# A Helical Minibinder at the Surface of SdhE

A phenylalanine, set on a helix between arginines, gave this site its character: an oily ring in charged surroundings. It belonged to the target, the bacterial FAD assembly factor SdhE, and facing it was a minibinder of 92 residues.

The target sequence: MMIDLPDADLSPRRKRLIFRSDHRGTKEMDLLLGSFARKHIATMDEAMVDRFEVLLEMSDPDLYHWITGQEPTPPEWDDALMDMLKAHRYR

The starting binder: SYAEAEEAEARSPDGRRRARRAKRRIRDLLRELRRLIKLAKNPDVIDLIEDTVERVSKLAATSRSPRLLEDRVAELRRNIEYFKRVIARERQ

Here is the predicted structure of the unmutated complex.
């Protein structure tokens, strides 16, 4: 079930990242980041996992506005991971 | 810039009051999470709670950002509700 515990076959780190993505604090961010993590976390290389972990420390309103194009993405975050998030379809 | 705006908010009187309040709430919410560890049986659940406590404790000790701290309050409230449901299912 999507709201249950992460897949048992994943590493503990990747399970933690799915959990963090699913439990952000608003329904919209839970859906966006949760579905993204469930779709991509198992196939990310370690560099991308590192980058995703840092991104999850950002403020949700900031992330949402960048991902949806409501505000310009800061140059330091305008990378391959952000491109994937902007392309992600979750509704 | 993004960094300049965040620093200005953090230094403002309103921002400082928000940050202090959020840190107090985080402290109380982390205490509740630590109680839940004692009730949980599933090792994966225990690991997720321990990771959450460690991660948010470090943020609360080092951050001055009212936005980030307030986001963590909302996150912890949602996490506590989730973990309570999971632990309740374990006991059925």
């Amino acid at each position: 079930m999507m709201i249950d515990l992460p897949d048992a076959d994943l590493s503990p780190r990747r399970k933690r990242l799915i959990f963090r993505s699913d439990h952000r604090g608003t329904k919209e961010m839970d859906l966006l980041l949760g579905s993204f993590a469930r779709k991509h976390i198992a196939t990310m290389d370690e560099a991308m996992v590192d980058r995703f972990e840092v991104l999850l420390e950002m403020s949700d309103p900031d992330l949402y506005h960048w991902i949806t194009g409501q505000e310009p993405t800061p140059p330091e975050w305008d990378d391959a991971l952000m491109d994937m998030l902007k392309a992600h379809r979750y509704r | 810039s993004y960094a300049e705006a965040e620093e200005a908010e953090a230094r403002s009187p309103d921002g400082r009051r928000r940050a202090r309040r959020a840190k107090r709430r985080i402290r109380d919410l982390l205490r509740e999470l630590r109680r839940l560890i004692k009730l949980a049986k599933n090792p994966d659940v225990i690991d997720l709670i321990e990771d959450t406590v460690e991660r948010v404790s470090k943020l609360a000790a080092t951050s001055r950002s009212p936005r980030l701290l307030e986001d963590r309050v909302a996150e912890l409230r949602r996490n506590i509700e989730y973990f309570k449901r999971v632990i309740a299912r374990e006991r059925q």

Nothing was measured in a laboratory; every structure and every outcome came from computation.

In the starting model, the binder's third helix lay against the target's Arg16, Phe19 and Arg20. Its fourth helix ran from the target's Ser59 and Asp60, past the loop from His23 to Gly25, and on to Phe19. From the first helix, binder Tyr2 reached target Met58, Asp62 and Trp66. Each variant was compared with the best design up to that point, which we will call the parent sequence.

## The surface around target Phe19 and Arg16

We begin with F83W, which left computed binding about level. Binder Phe83, on the fourth helix, had rested against target Phe19, and tryptophan kept that contact while also reaching target Ile3. There seemed to be room for a larger ring but no reward for it, so the parent sequence stayed as it was.

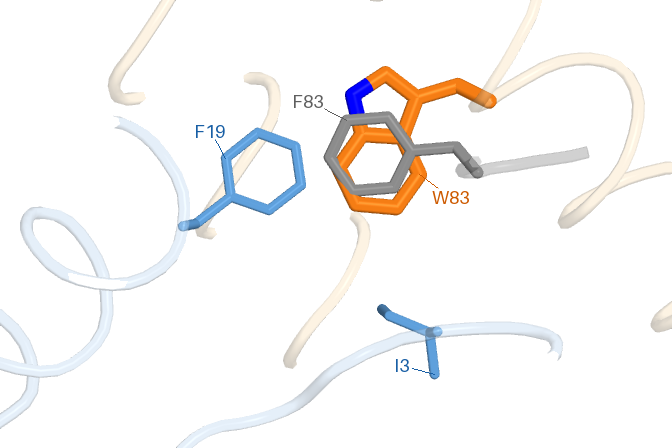
F83W beside target Ile3 and Phe19, with the old side chain in gray, the new one in orange and target residues in blue. Throughout, dashed lines are the polar contacts of just the one model drawn; some don't hold up in repeat predictions, and the text doesn't count them.

D51E was predicted to improve binding, and it entered the parent sequence. Aspartate and glutamate at this third-helix position both lay against target Arg16. Elsewhere, binder Glu75 gained a backbone-to-backbone hydrogen bond with target Arg24 and binder Arg78 met target His23, while binder Asp47 lost its salt bridge to Arg16. The longer acid may have let the helices settle more favorably.

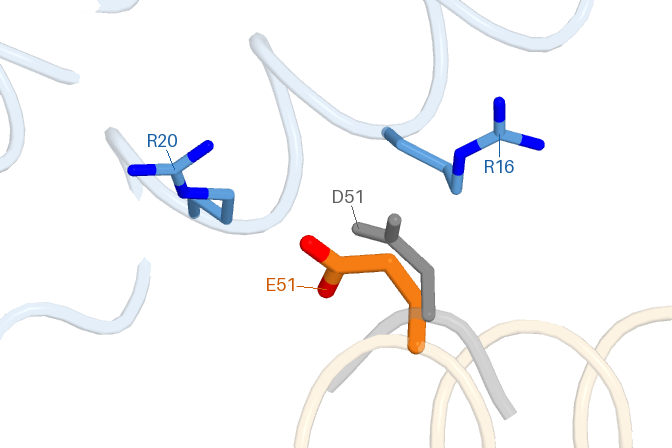
D51E with target Arg16 and Arg20.

With L48Y, computed binding went down, and leucine was retained. Binder Leu48, also on the third helix, touched target Arg16 and Phe19, and tyrosine touched the same residues. The contacts did not explain the decline.

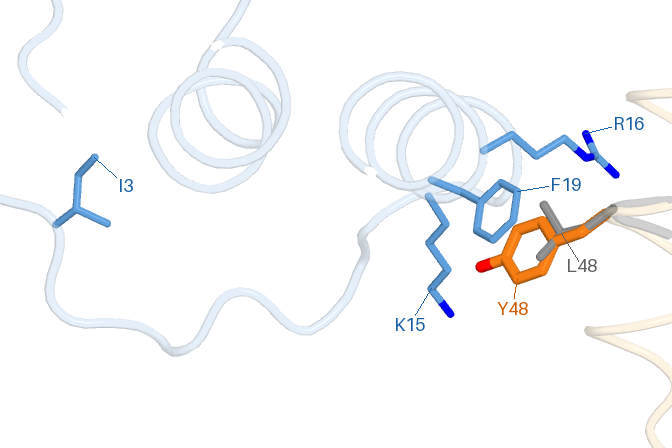
L48Y among target Ile3, Lys15, Arg16 and Phe19.

S63H/Y82W/F83L underperformed badly in silico. Binder Ser63 had sat in a loop with no lasting target contact, whereas on the fourth helix Tyr82 had leaned on target Phe19 and His23, and Phe83 on Phe19. The variant could not be placed reliably, so its contacts were unknown. The aromatic replacements were the natural suspects, though this variant could not separate them.

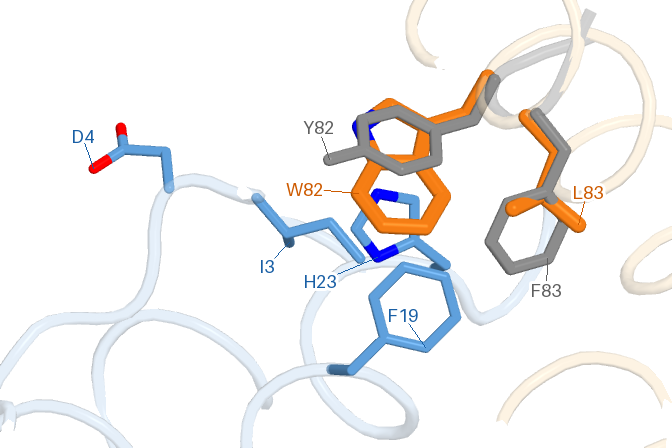
Y82W and F83L, laid onto the parent's pose, near target Ile3, Asp4, Phe19 and His23.

Y82W alone was predicted to impair binding severely. Tryptophan kept the tyrosine's contacts with target Phe19 and His23 and even added Ile3, so touching more residues was no guarantee of a better result. Perhaps the bulkier ring fitted less well, or the tyrosine hydroxyl mattered. Either way, this replacement could have been enough to sink the preceding variant.

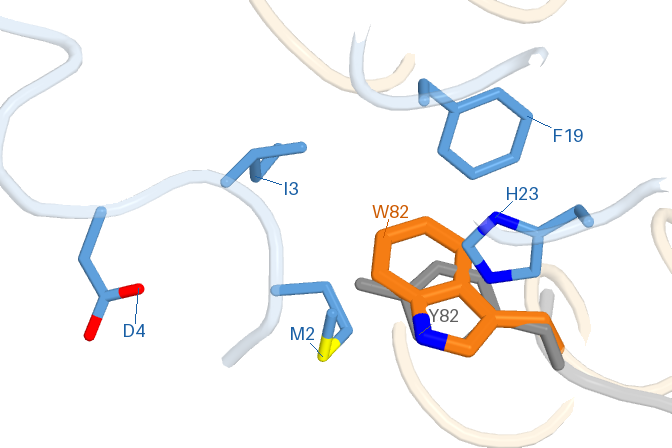
Y82W with target Met2, Ile3, Asp4, Phe19 and His23.

## The target's loops and acidic residues

Computed binding fell steeply with Y2T/D71T/R78E, and no dependable arrangement of the complex emerged. In the parent, binder Tyr2 had nestled among target Met58, Trp66 and Pro74 and hydrogen-bonded to Asp62. On the fourth helix, binder Asp71 had bonded to target Ser59 and the Asp60 backbone, and binder Arg78 had formed a salt bridge with target Asp30. Glutamate there would set acid against acid, a plausible cost, although the other replacements may have contributed.

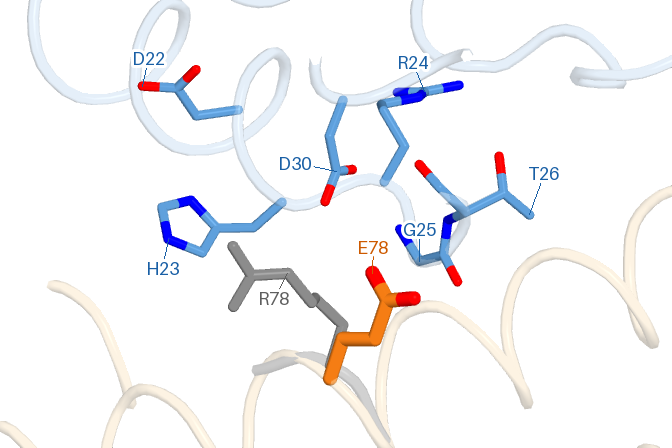
R78E, superimposed on the parent's pose, beside target His23, Arg24, Gly25 and Asp30.

E75Q underperformed in silico. Binder Glu75, midway along the fourth helix, had shared a backbone hydrogen bond with target Arg24; glutamine simply lay against that arginine. Binder Arg72 gained a salt bridge to target Glu57, but the same helix lost its hydrogen bond to target Ser59 and some contact with His23 and Phe19. Removing a negative charge beside Arg24 may have shifted the helix.

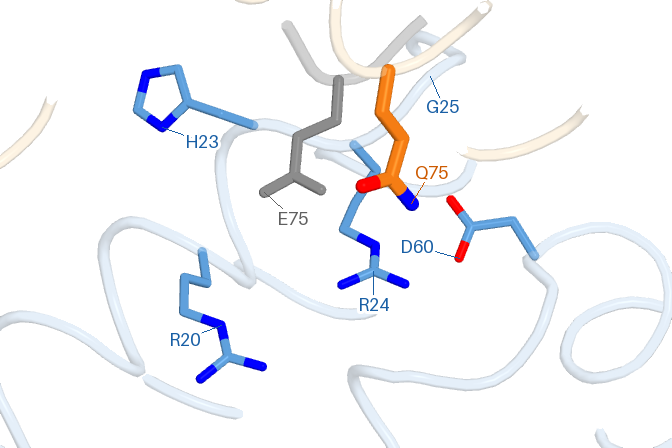
E75Q with target Arg20, His23, Arg24, Gly25 and Asp60.

Y2R/L48Y/F83L was predicted to impair binding greatly, leaving the binder's position uncertain. It put a flexible, charged arginine where the Tyr2 ring had met target Trp66 and Pro74, and it altered binder Leu48 and Phe83, both neighbors of target Phe19. Disturbing both ends of the interface may have been too much.

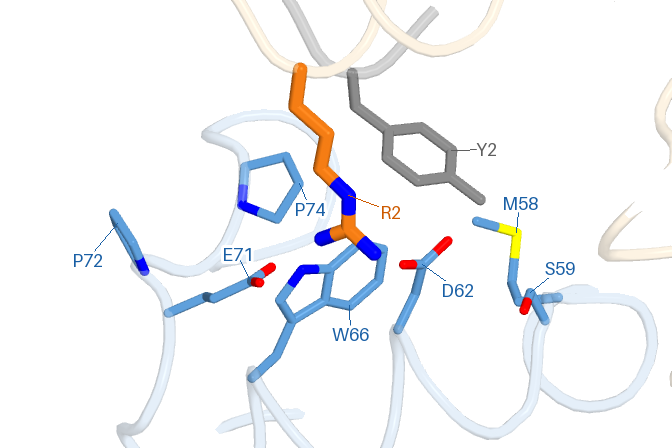
Y2R, overlaid on the parent's pose, near target Met58, Asp62, Trp66 and Pro74.

For Y2W/R72K/A74L, computed binding went down. Tryptophan preserved the contacts of binder Tyr2, including the hydrogen bond to target Asp62. On the fourth helix, Lys72 still held a positive charge near target Arg24, and Leu74, like alanine, only grazed Arg24 and Gly25. Hydrogen bonds from binder Asp71 to target Ser59 and from binder Glu75 to Arg24 disappeared, which may have mattered, but no single replacement could be blamed.

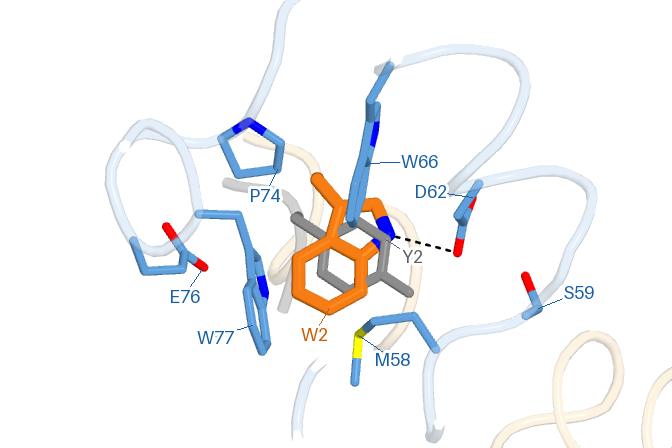
Y2W among target Met58, Asp62, Trp66 and Pro74.

Y2E/V45F/R78K underperformed by a wide margin in silico and gave no trustworthy pose. Binder Val45, on the third helix, had made no steady contact with the target. Glutamate at position 2 would bring a like charge toward target Asp62, while lysine at 78 kept the charge but lacked the flat guanidinium group of the arginine that had paired with target Asp30. Either could have been costly.

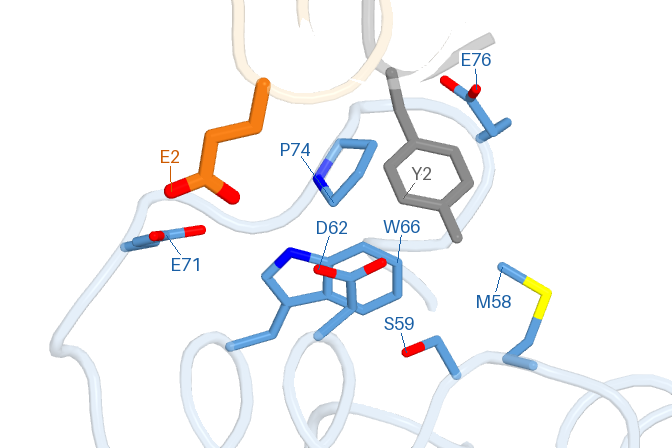
Y2E, placed in the parent's pose, with target Met58, Asp62, Trp66 and Pro74.

## Binder side chains around Phe19 and at the flanks

Y82R sent computed binding sharply down. Arginine kept the tyrosine's contact with target His23 and added contact with Ile3, a hydrogen bond to the Asp22 backbone and a salt bridge to Asp30. But it lost target Phe19, and binder Glu75 and Arg78 loosened their hold on the nearby loop. Together with the tryptophan result, this suggested that the particular fit of tyrosine counted for more than added bulk or polar bonds.

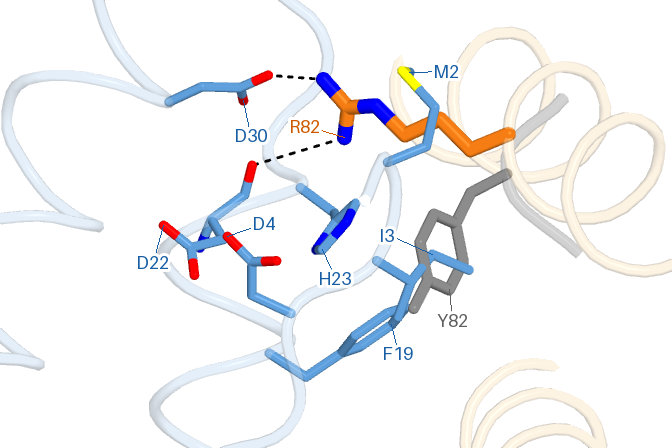
Y82R with target Ile3, Phe19, Asp22, His23 and Asp30.

L48V/E75Q/F83I was predicted to impair binding. The shorter binder Val48 reached target Phe19 but no longer Arg16, Ile83 stayed against Phe19, and Gln75 again gave up the backbone bond to target Arg24. New salt bridges, from binder Asp44 to target Lys15 and from binder Asp47 to Arg16, came alongside the loss of binder Asp71's hydrogen bonds. Since E75Q had been unfavorable alone, the effect of the other replacements remained unclear.

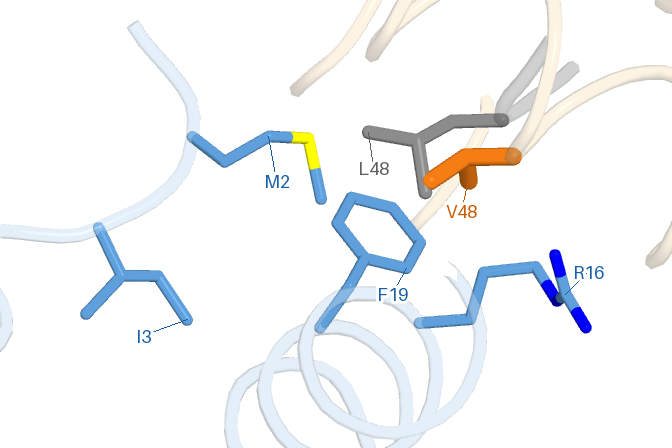
L48V near target Met2, Ile3, Arg16 and Phe19.

F83L performed about like the parent sequence in silico and was not carried forward. Leucine lost the ring's steady contact with target Phe19, and binder Leu68 slipped off target Met58 and Ser59, while binder Asp47 regained its bridge to target Arg16. With tryptophan also tolerated, position 83 looked permissive.

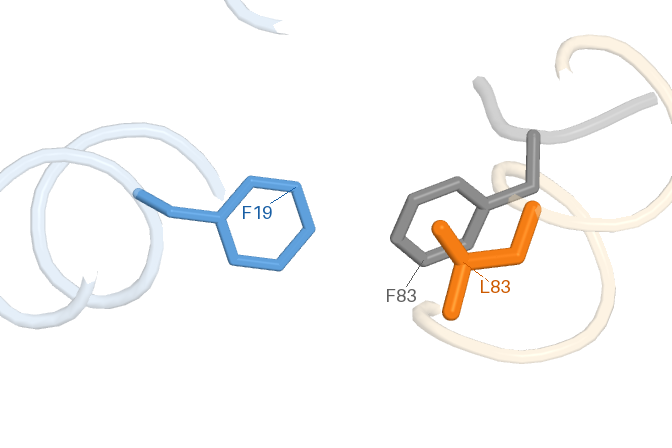
F83L beside target Phe19.

Computed binding dropped heavily with Y2A/N42W/D44M, for which no reliable complex was obtained. Binder Asn42, in a loop, had hydrogen-bonded to the backbone of target Met1, and Asp44, on the third helix, had lacked a regular partner. Alanine stripped away the ring and hydroxyl that Tyr2 had offered to target Trp66 and Asp62, a likely contributor that was not tested separately.

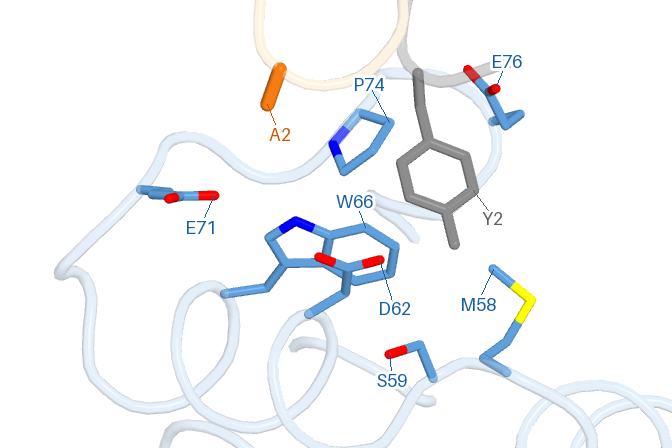
Y2A, laid onto the parent's pose, near target Met58, Asp62, Trp66 and Pro74.

L48G was predicted to impair binding strongly. Leucine had spanned target Arg16 and Phe19, and glycine held on to neither. It probably left a gap in the nonpolar packing, and its flexibility may also have weakened the binder's third helix.

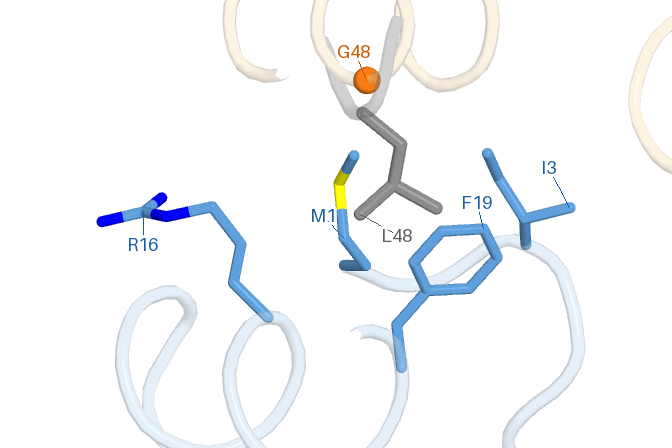
L48G with target Met1, Ile3, Arg16 and Phe19.

## From target Arg20 toward Ser59 and Glu76

R55E/E75Q/Y82F underperformed severely in silico, with no credible placement on the target. Binder Arg55, on the third helix, had lain against target Arg20, so reversing its charge might have been expected to relieve repulsion. However, the variant also carried the unfavorable E75Q and removed the hydroxyl from Tyr82, the neighbor of target Phe19 and His23. Neither the charge reversal nor the hydroxyl could be judged alone.

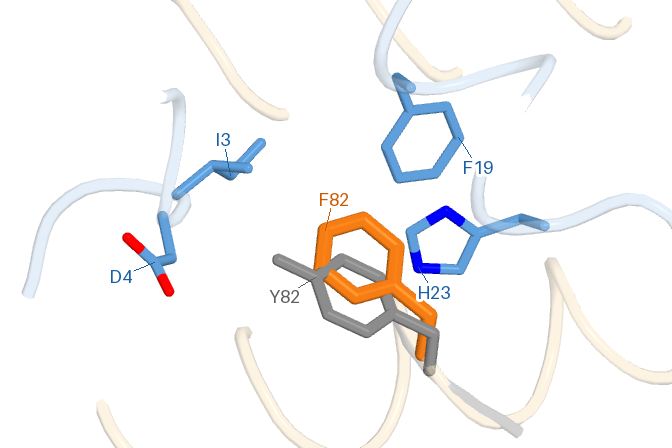
Y82F, superimposed on the parent's pose, with target Ile3, Asp4, Phe19 and His23.

L48Y/E51Y/D71S outperformed the parent sequence in silico, and all three replacements were carried forward. Binder Tyr48 touched target Arg16 and Phe19, as leucine had. Tyr51 kept the glutamate's contact with Arg16 and also lay against target Arg20, forming a hydrogen bond to it. Ser71 lost the aspartate's hydrogen bond to target Ser59 but still touched it and still bonded to the Asp60 backbone.

Elsewhere, binder Asp47 recovered its bridge to Arg16, and binder Arg72 and Arg78 bonded to the target backbone at Glu57 and Arg24, respectively. Losses included binder Glu75's backbone bond and Tyr2's contact with target Met58. Tyrosine suits arginines, offering a flat face and a hydroxyl, so Tyr51 was an appealing explanation, though it was never isolated. Notice, too, that L48Y had been unfavorable alone: its companions either changed its effect or outweighed it.

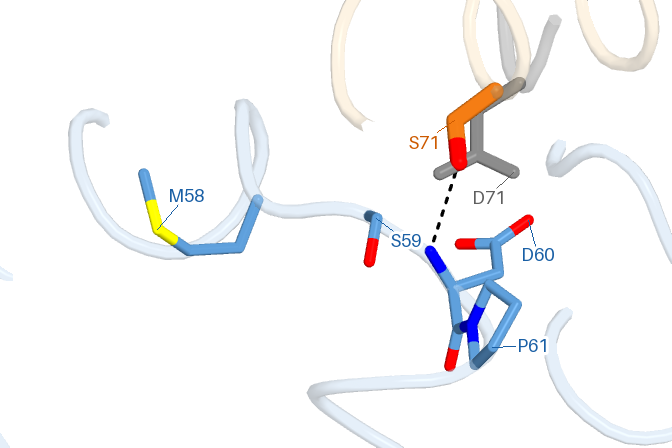
D71S beside target Met58, Ser59, Asp60 and Pro61.

A3E/S63T/R91Q left computed binding essentially unchanged and was not adopted. Binder position 3, on the first helix, only brushed target Glu76 before and after, while position 63 in a loop and position 91 on the fourth helix stayed out of steady contact. Binder Tyr2 regained target Met58 without evident benefit.

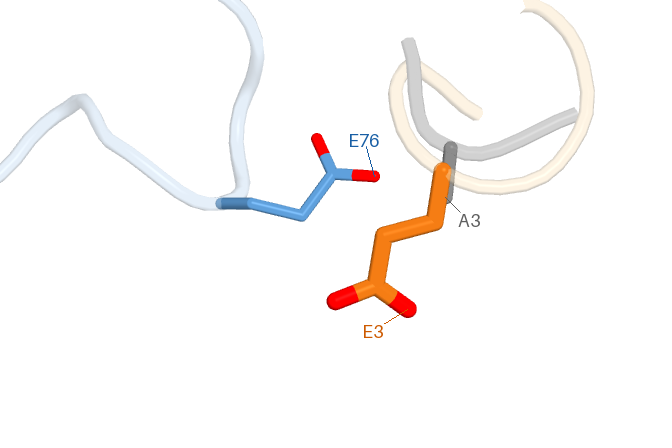
A3E near target Glu76.

## The interface as a whole

The best design overall was therefore the starting binder with L48Y/D51Y/D71S, position 51 having passed through glutamate. Its interface was predicted with confidence.

Its sequence: SYAEAEEAEARSPDGRRRARRAKRRIRDLLRELRRLIKLAKNPDVIDYIEYTVERVSKLAATSRSPRLLESRVAELRRNIEYFKRVIARERQ

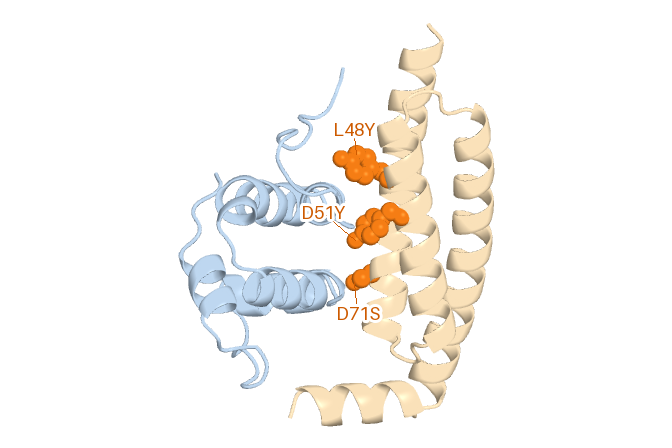
The whole final complex, with the target in pale blue, the binder in pale orange and the side chains that differ from the start as orange spheres.

So what did the predictions favor against SdhE? Around target Phe19, they favored tyrosine at binder position 82, where tryptophan and arginine were both very costly, and a substantial side chain at 48: leucine, or tyrosine when accompanied by Tyr51 and Ser71. Position 83 accepted several hydrophobic side chains. Facing target Arg16 and Arg20, position 51 did better with glutamate than aspartate, and carried tyrosine in the best combination.

Along the target's loops, the predictions favored binder Glu75 over glutamine, and the best design kept a small polar residue at 71 for the Asp60 backbone. Binder Tyr2 by target Asp62 and Trp66, and binder Arg78 by target Asp30, also appeared worth keeping, although that evidence came only from combined replacements. The things to avoid were glycine at 48, a bulkier or positively charged residue at 82 and, more tentatively, acids facing target Asp30 or Asp62.